# Reading a minibinder's interface with a TACK group 5'-deoxynucleotidase

The target was a 5'-deoxynucleotidase from the TACK group of archaea, and the starting design was a 68-residue minibinder. Every structure and binding effect described here was predicted by computation, and none was measured.

Target sequence: MVMSLEEIVEVTRIVKNIPRTGWLQKGIPFYEAESIAEHSFEVAVIVLALLKLNNVRMKVDAEKVLAMALIHDLSESVIGDMPKALTEKIGENLKHEIEEEAVEKIFGSGKLKEIFKEYSRGESLEAKIVKLADKLSTFYQAISYKKRGYDVDEIMEGTLEEIKIMLKQFVEKEGLEIMLNIQ

Starting design: SELLDRILELFPGAEDSVRRMRARYADDIDFEGAEPEVEPDPIGDGRRAVLLLTPPDGTLLAAEIEKD

Computed backbone of the complex, before any changes:
């Protein structure tokens, strides 16, 4: 099935209007809450920054990793942004199944569907780079909300710990040393 | 250095590896006051570990170190 430009624009407009659930749960009002589209844009920009690292750039397909960053949350146009409590209850396998069914409706068959599935599996270096960028985006957004007086320490500290774990796993699994300045 | 001594206390016998790591990042990282954490490879023969280094300026570095 070939997706029309109109269909891709419609999906994109939907995620421009869906706030990220985790912020709403911390008391950020919906008119201040980061949308899925805003988050996805920042993730793609962070991926561009990570591609400036020579050891990263030489190991990944730059076109694929940027496409992956842009589309990684588009399933949420169909299913919404699943809160953490739901994700933890249903587990990774069922979460991936639900997301893949949504992505089938969005992309049908083709390259973008396969890129999404690669991201969802999380085994490739490209997928791991996008997942790191995703946590970095959330970490920086939490810092911004904290400066505004919102109580987001749980998210901020949790994402920092996940980033540290990912950096160690890059060394263990990929032989990739990444230096980040995340002040 | 105090950092080298602290790393070697956590993972003895890795002096050459730690010195190479410091040289590799010398222009990018201020090692003064950095906090080391070392996670030995749980499956291997104990000769390798991952060093997580957290300088006070907010830099994060994970690097492999190994016994000499």
């Amino acid at each position: 099935m070939v997706m029309s430009l109109e269909e891709i624009v419609e999906v994109t407009r939907i995620v421009k209007n869906i706030p990220r659930t985790g912020w709403l749960q911390k008391g950020i009002p919906f008119y201040e809450a980061e949308s899925i589209a805003e988050h996805s844009f920042e993730v793609a920009v962070i991926v561009l920054a990570l591609l400036k690292l020579n050891n990263v750039r030489m190991k990944v397909d730059a076109e694929k990793v940027l496409a992956m960053a842009l589309i990684h949350d588009l399933s949420e146009s169909v299913i919404g942004d699943m809160p953490k409590a739901l994700t933890e209850k249903i587990g990774e396998n069922l979460k991936h199944e639900i997301e893949e069914e949504a992505v089938e409706k969005i992309f049908g068959s083709g390259k973008l569907k396969e890129i999404f599935k690669e991201y969802s599996r999380g085994e490739s270096l490209e997928a791991k780079i996008v997942k790191l960028a995703d946590k970095l985006s959330t970490f920086y957004q939490a810092i911004s909300y904290k400066k505004r007086g919102y109580d987001v320490d749980e998210i901020m500290e949790g994402t920092l710990e996940e980033i540290k774990i990912m950096l160690k796993q890059f060394v263990e699994k990929e032989g990739l040393e990444i230096m980040l300045n995340i002040q | 250095s105090e950092l080298l001594d602290r790393i070697l206390e956590l993972f003895p016998g890795a002096e050459d590896s730690v010195r190479r790591m410091r040289a590799r990042y010398a222009d990018d990282i201020d090692f003064e006051g950095a906090e080391p954490e070392v996670e030995p490879d749980p499956i291997g023969d104990g000769r390798r570990a991952v060093l997580l280094l957290t300088p006070p300026d907010g830099t994060l570095l994970a690097a492999e170190i190994e016994k000499d």

The binder sat against the end of the target chain, where a helix leads into a short strand. The binder's third strand ran alongside that strand, with backbone hydrogen bonds from G58, L60 and E64 to target I182, L180 and E177, respectively. Binder V50, L52, L60 and A62 rested against the target helix, and E39 formed a salt bridge with its K168. On the other side of the paired strands, binder D28, I29, T59 and L61 gathered around target M179, while R24 and Y25 made polar contacts with target E177.

Each mutant was built from, and compared with, the best design so far, called the template.

## 1. E to W at position 39

With W in place of E at position 39, the mutant was expected to be a weaker binder. E39, in the binder's first strand, had formed a salt bridge with target K168. Tryptophan lay against that lysine but could not complement its charge. A new salt bridge between binder E37 and target K164 apparently did not make up the loss.

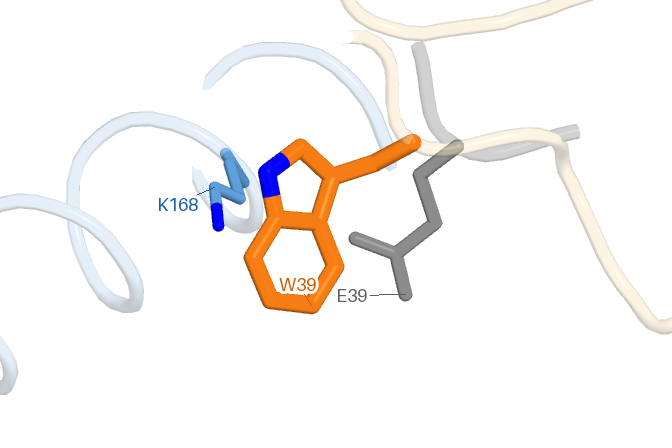
E to W at binder position 39 beside target K168, with the old side chain gray, the new one orange and the target blue. Here and below, any dashes link polar atoms that lie close in one sampled model; some don't hold up in repeat predictions, and the text doesn't count them.

## 2. D to E at position 28 and V to R at position 50

Combining D to E at position 28 with V to R at position 50 gave what was expected to be a much weaker binder. In the template, D28 in the second helix touched target M179, and V50 in the second strand nestled against target K168, V171 and E172. The mutant could not be placed reliably. A long, charged arginine might have crowded the target helix, although this pair alone could not separate the substitutions.

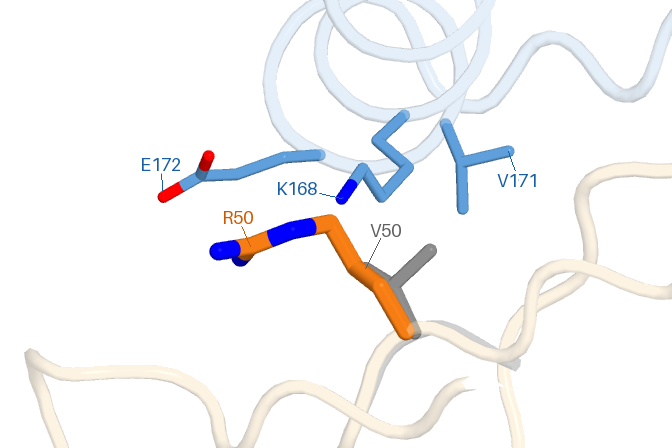
V to R at binder position 50, with target K168, V171 and E172.

## 3. L to F at position 61

Changing L to F at position 61 was expected to make a weaker binder. Both side chains reached from the third strand to target M179, so the contacts did not explain the decline. Perhaps the rigid ring fitted less comfortably among the binder residues surrounding the methionine.

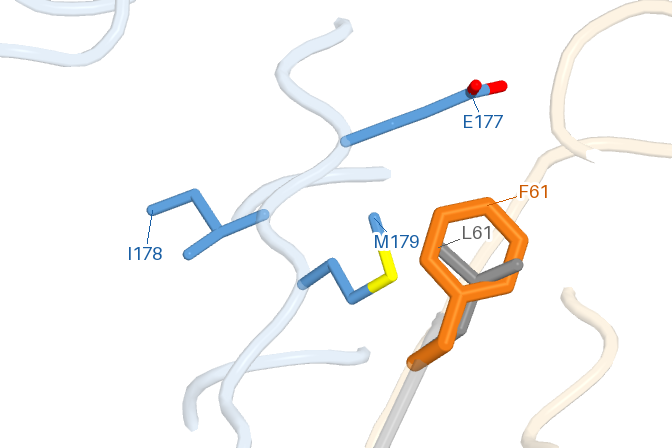
L to F at binder position 61, with target E177, I178 and M179.

## 4. I to V at position 29

The mutant with I to V at position 29 was expected to bind about as well as the template, which was retained. Valine is one carbon smaller, yet it still reached target M179 from this loop. The extra carbon seemed to contribute little.

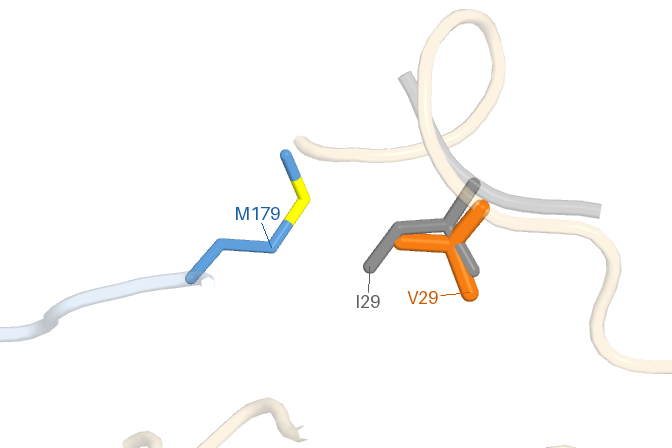
I to V at binder position 29, beside target M179.

## 5. D to E at position 28

On its own, D to E at position 28 left predicted binding essentially unchanged, and the template stayed. The longer acid leaned on target M179 as aspartate had. This tolerance pointed to R50 as the likely cause of the second mutant's decline.

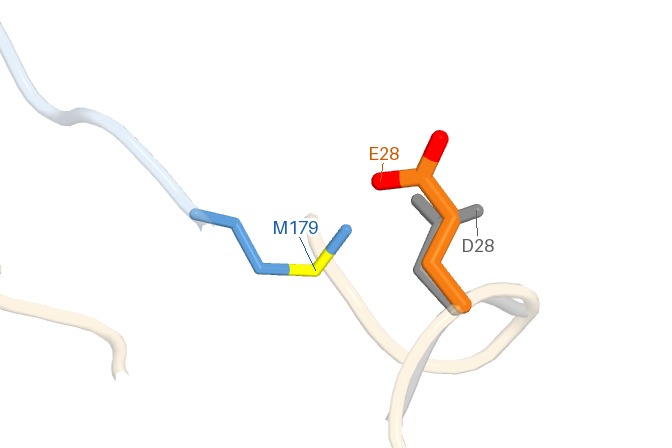
D to E at binder position 28, beside target M179.

## 6. D to A at position 57 and E to V at position 64

A much weaker binder was expected from D to A at position 57 together with E to V at position 64. Binder D57, in a loop, had only grazed target N181 and Q183, while E64 bonded through its backbone to target E177. No dependable binding arrangement emerged for the mutant. Aspartate often stabilizes turns, so the substitutions may have disturbed both ends of the third strand, but their separate effects were unknown.

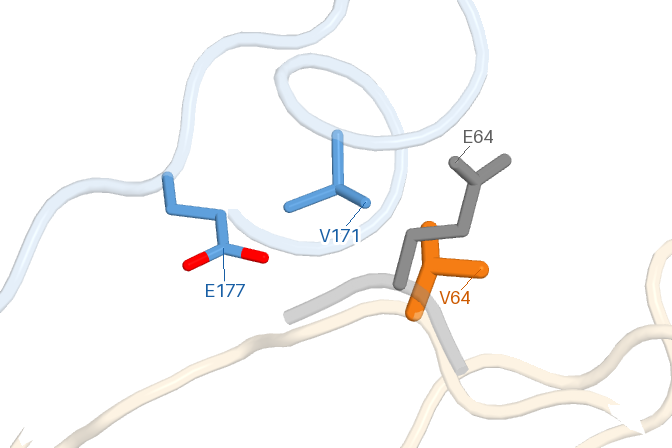
E to V at binder position 64, with target V171 and E177.

## 7. L to F at position 60

Replacing L with F at position 60 was expected to yield a far weaker binder. Leucine had fitted against target K164, L167 and I182, between helix and strand. Phenylalanine kept the backbone bond to target L180 and still touched K164 and I182, but exchanged L167 for L160. The inference was that this hydrophobic site depended on shape, and a larger ring could not replace leucine's fit against L167.

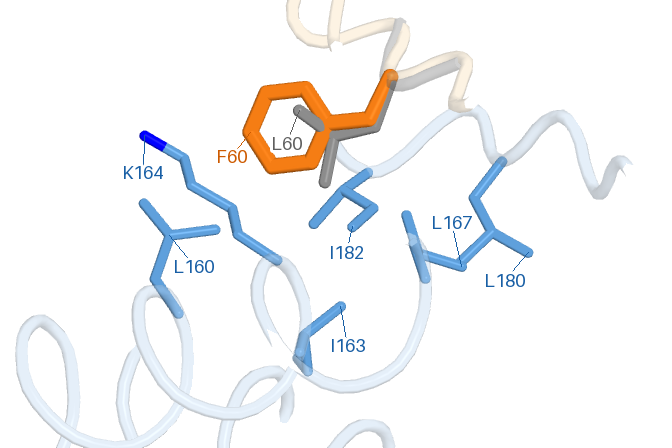
L to F at binder position 60, among target L160, I163, K164, L167, L180 and I182.

## 8. L to A at position 52 and A to G at position 62

The mutant carrying L to A at position 52 and A to G at position 62 was expected to be a much weaker binder. L52 had rested on target K164 and A62 on target L167, but the mutant's position on the target was uncertain. Both substitutions removed nonpolar surface, and glycine also tends to destabilize strands. Either could have been responsible.

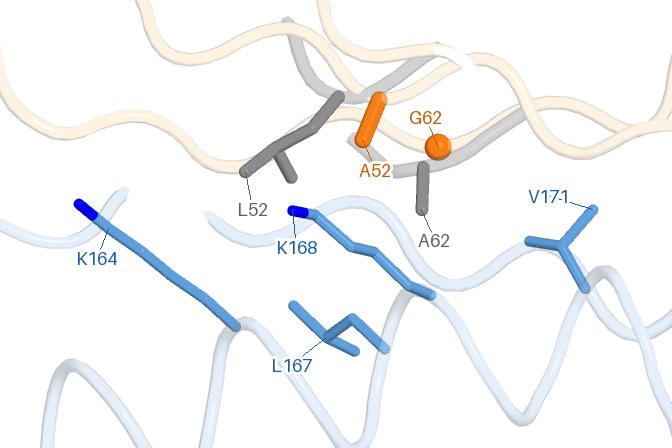
L to A at binder position 52 and A to G at position 62, with target K164, L167, K168 and V171.

## 9. L to E at position 60

After L to E at position 60, the design was expected to be a far weaker binder. It had no trustworthy placement from which to read new contacts. Burying a carboxylate against target L167 and I182 would mean stripping away its water, a cost that nearby target K164 probably could not repay. Together with the phenylalanine result, this suggested that the site needed both leucine's shape and its nonpolar character.

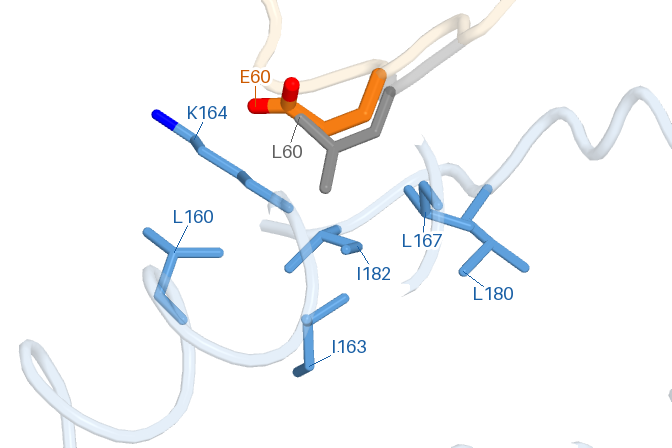
L to E at binder position 60, among target L160, I163, K164, L167, L180 and I182.

## 10. Y to W at position 25 and A to N at position 62

Pairing Y to W at position 25 with A to N at position 62 was expected to produce a much weaker binder. Y25, in the second helix, had hydrogen-bonded to target E177, and A62 had touched target L167. The mutant's docking was unresolved. Tryptophan lacks tyrosine's hydroxyl, and asparagine brought a larger, polar group to a hydrophobic spot, so both were plausible causes.

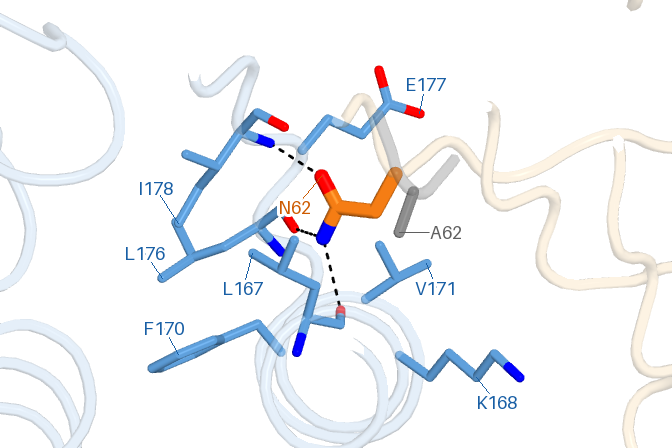
A to N at binder position 62, with target L167, K168, F170, V171, L176, E177 and I178.

## 11. V to D at position 50 and T to F at position 59

With V to D at position 50 and T to F at position 59, a far weaker binder was expected. The template's contacts, from V50 to the target helix and from T59 to target M179, gave way to an uncertain arrangement. Aspartate might have been poorly hydrated beside target V171 and repelled by target E172, while phenylalanine might have crowded M179. Neither was tested alone.

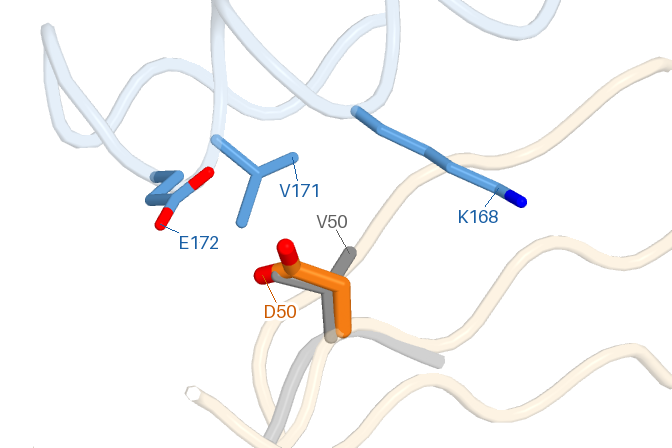
V to D at binder position 50, with target K168, V171 and E172.

## 12. E to I at position 64

The substitution of E to I at position 64 was expected to give a weaker binder. Isoleucine touched target V171, but the backbone hydrogen bond to target E177 disappeared. Since that bond did not use the binder's side chain, the branched residue may have shifted the end of the strand. Valine, tried here earlier in a pair, branches similarly and might have done the same.

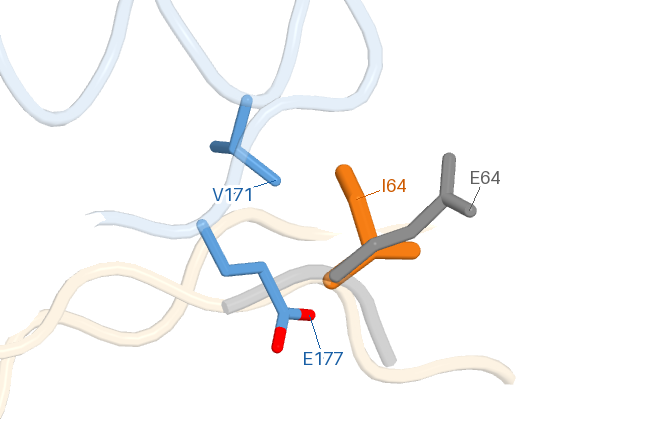
E to I at binder position 64, with target V171 and E177.

## 13. E to D at position 39

Shortening E to D at position 39 was expected to give a stronger binder, and this mutant became the template. Aspartate kept the salt bridge with target K168, now also lay against that residue, and no longer placed its charge close to target E172. Binder E37 gained a salt bridge to K168 too. The shorter acid probably preserved the attraction that tryptophan had lost while easing repulsion.

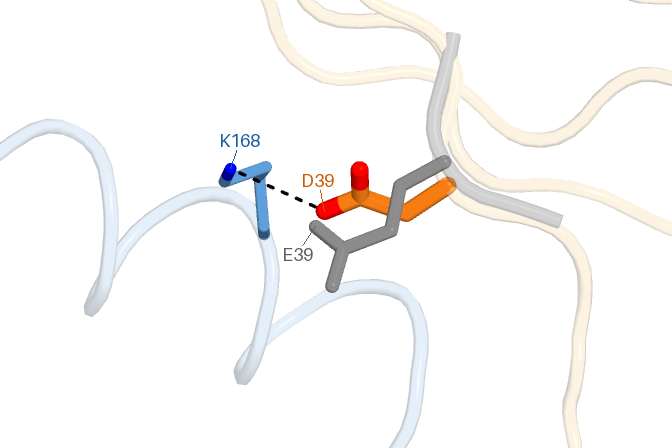
E to D at binder position 39, beside target K168.

## 14. R to T at position 24 and L to E at position 60

R to T at position 24, combined with L to E at position 60, was expected to make a much weaker binder than the D39 template. Threonine could not reproduce R24's salt bridge with target E177, and glutamate again replaced the leucine facing target L167 and I182. No reliable complex was obtained. Because E60 alone had been so damaging, this mutant said little about position 24.

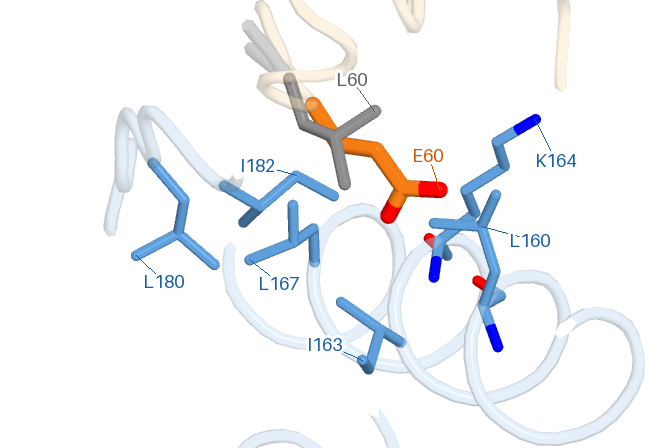
L to E at binder position 60, laid onto the earlier design's pose, among target L160, I163, K164, L167, L180 and I182.

## 15. P to I at position 40 and V to A at position 50

The mutant with P to I at position 40 and V to A at position 50 was expected to be a stronger binder, and both substitutions entered the template. Neither residue at position 40, in the first strand, touched the target consistently. A50 kept contact with target K168 and V171 but not E172, which binder I43 now met instead. Binder D41 gained packing and a salt bridge with K168, while E37 and A62 lost their contacts with it.

Removing proline may have regularized the strand, and the smaller alanine may have let the sheet settle differently against the target helix. The credit could not be divided.

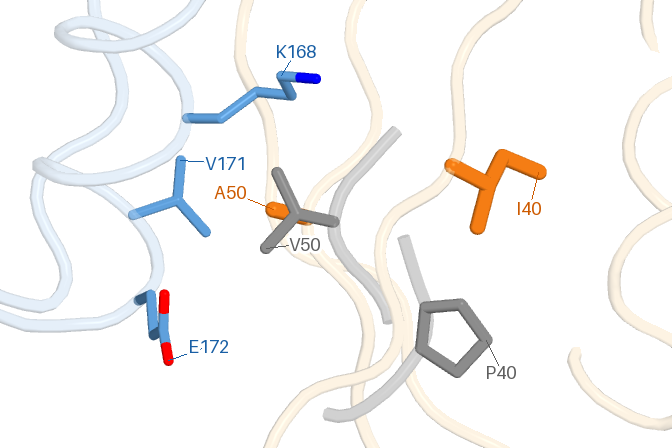
P to I at binder position 40 and V to A at position 50, with target K168, V171 and E172.

## 16. P to F at position 55

A stronger binder was expected after P to F at position 55, and the substitution was carried forward. Neither side chain, at the end of the second strand, made lasting contact with the target. Elsewhere, binder T59 and the backbone of D57 gained hydrogen bonds to target N181, Y25 came to rest on target M179, and L60 lost contact with target K164. The benefit was probably indirect, with the turn into the third strand adopting a more suitable shape.

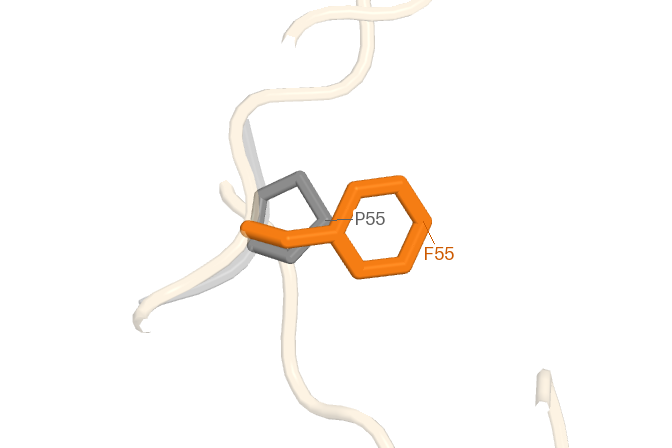
P to F at binder position 55, with no target residue close enough to be drawn.

## 17. G to A at position 58

Changing G to A at position 58 was expected to give neither a stronger nor a weaker binder, so the template kept its glycine. Alanine preserved the backbone bond to target I182 and added packing against I182 and Q183. There was evidently room for a methyl group at the start of the third strand, but the extra contact brought no clear benefit.

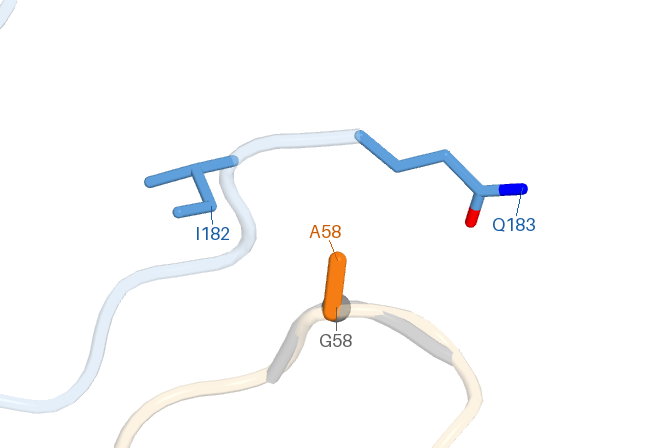
G to A at binder position 58, with target I182 and Q183.

## What the predictions favor for this target

The best design was mutant 16, carrying D39, I40, A50 and F55. It was expected to be a far stronger binder than the starting design, and its interface was modelled with confidence.

Final design: SELLDRILELFPGAEDSVRRMRARYADDIDFEGAEPEVDIDPIGDGRRAALLLTFPDGTLLAAEIEKD

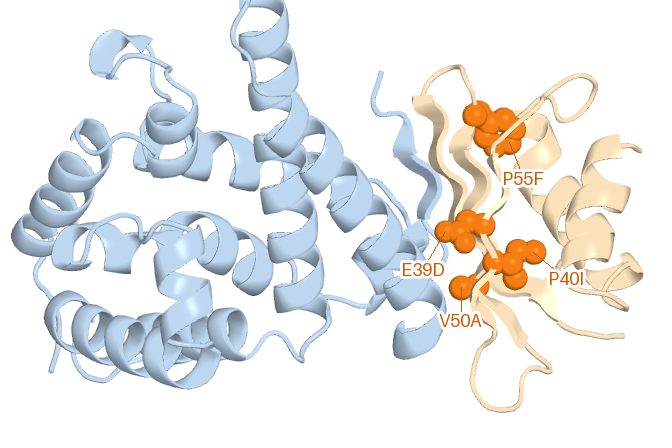
The final complex, with the target pale blue, the binder pale orange and side chains that differ from the start as orange spheres.

The predictions favored a binder strand paired with the target's terminal strand, with backbone bonds from positions 58, 60, 62 and 64 to target I182, L180, I178 and E177. Facing the target helix, they favored leucine at position 60 and, on the evidence of paired substitutions, leucine at 52 and alanine at 50 and 62. Target K168 suited short acids at binder positions 39 and 41. Around target M179, leucine was preferred to phenylalanine at binder position 61, while conservative changes at 28 and 29 were tolerated. Binder R24 and Y25 remained partners for target E177, though neither was tested alone. Replacing the binder's prolines also looked useful, more clearly at 55 than at 40.

The changes to avoid were a ring or an acid at binder position 60, tryptophan in place of the acid at 39, isoleucine at 64 and, probably, a charged side chain at 50.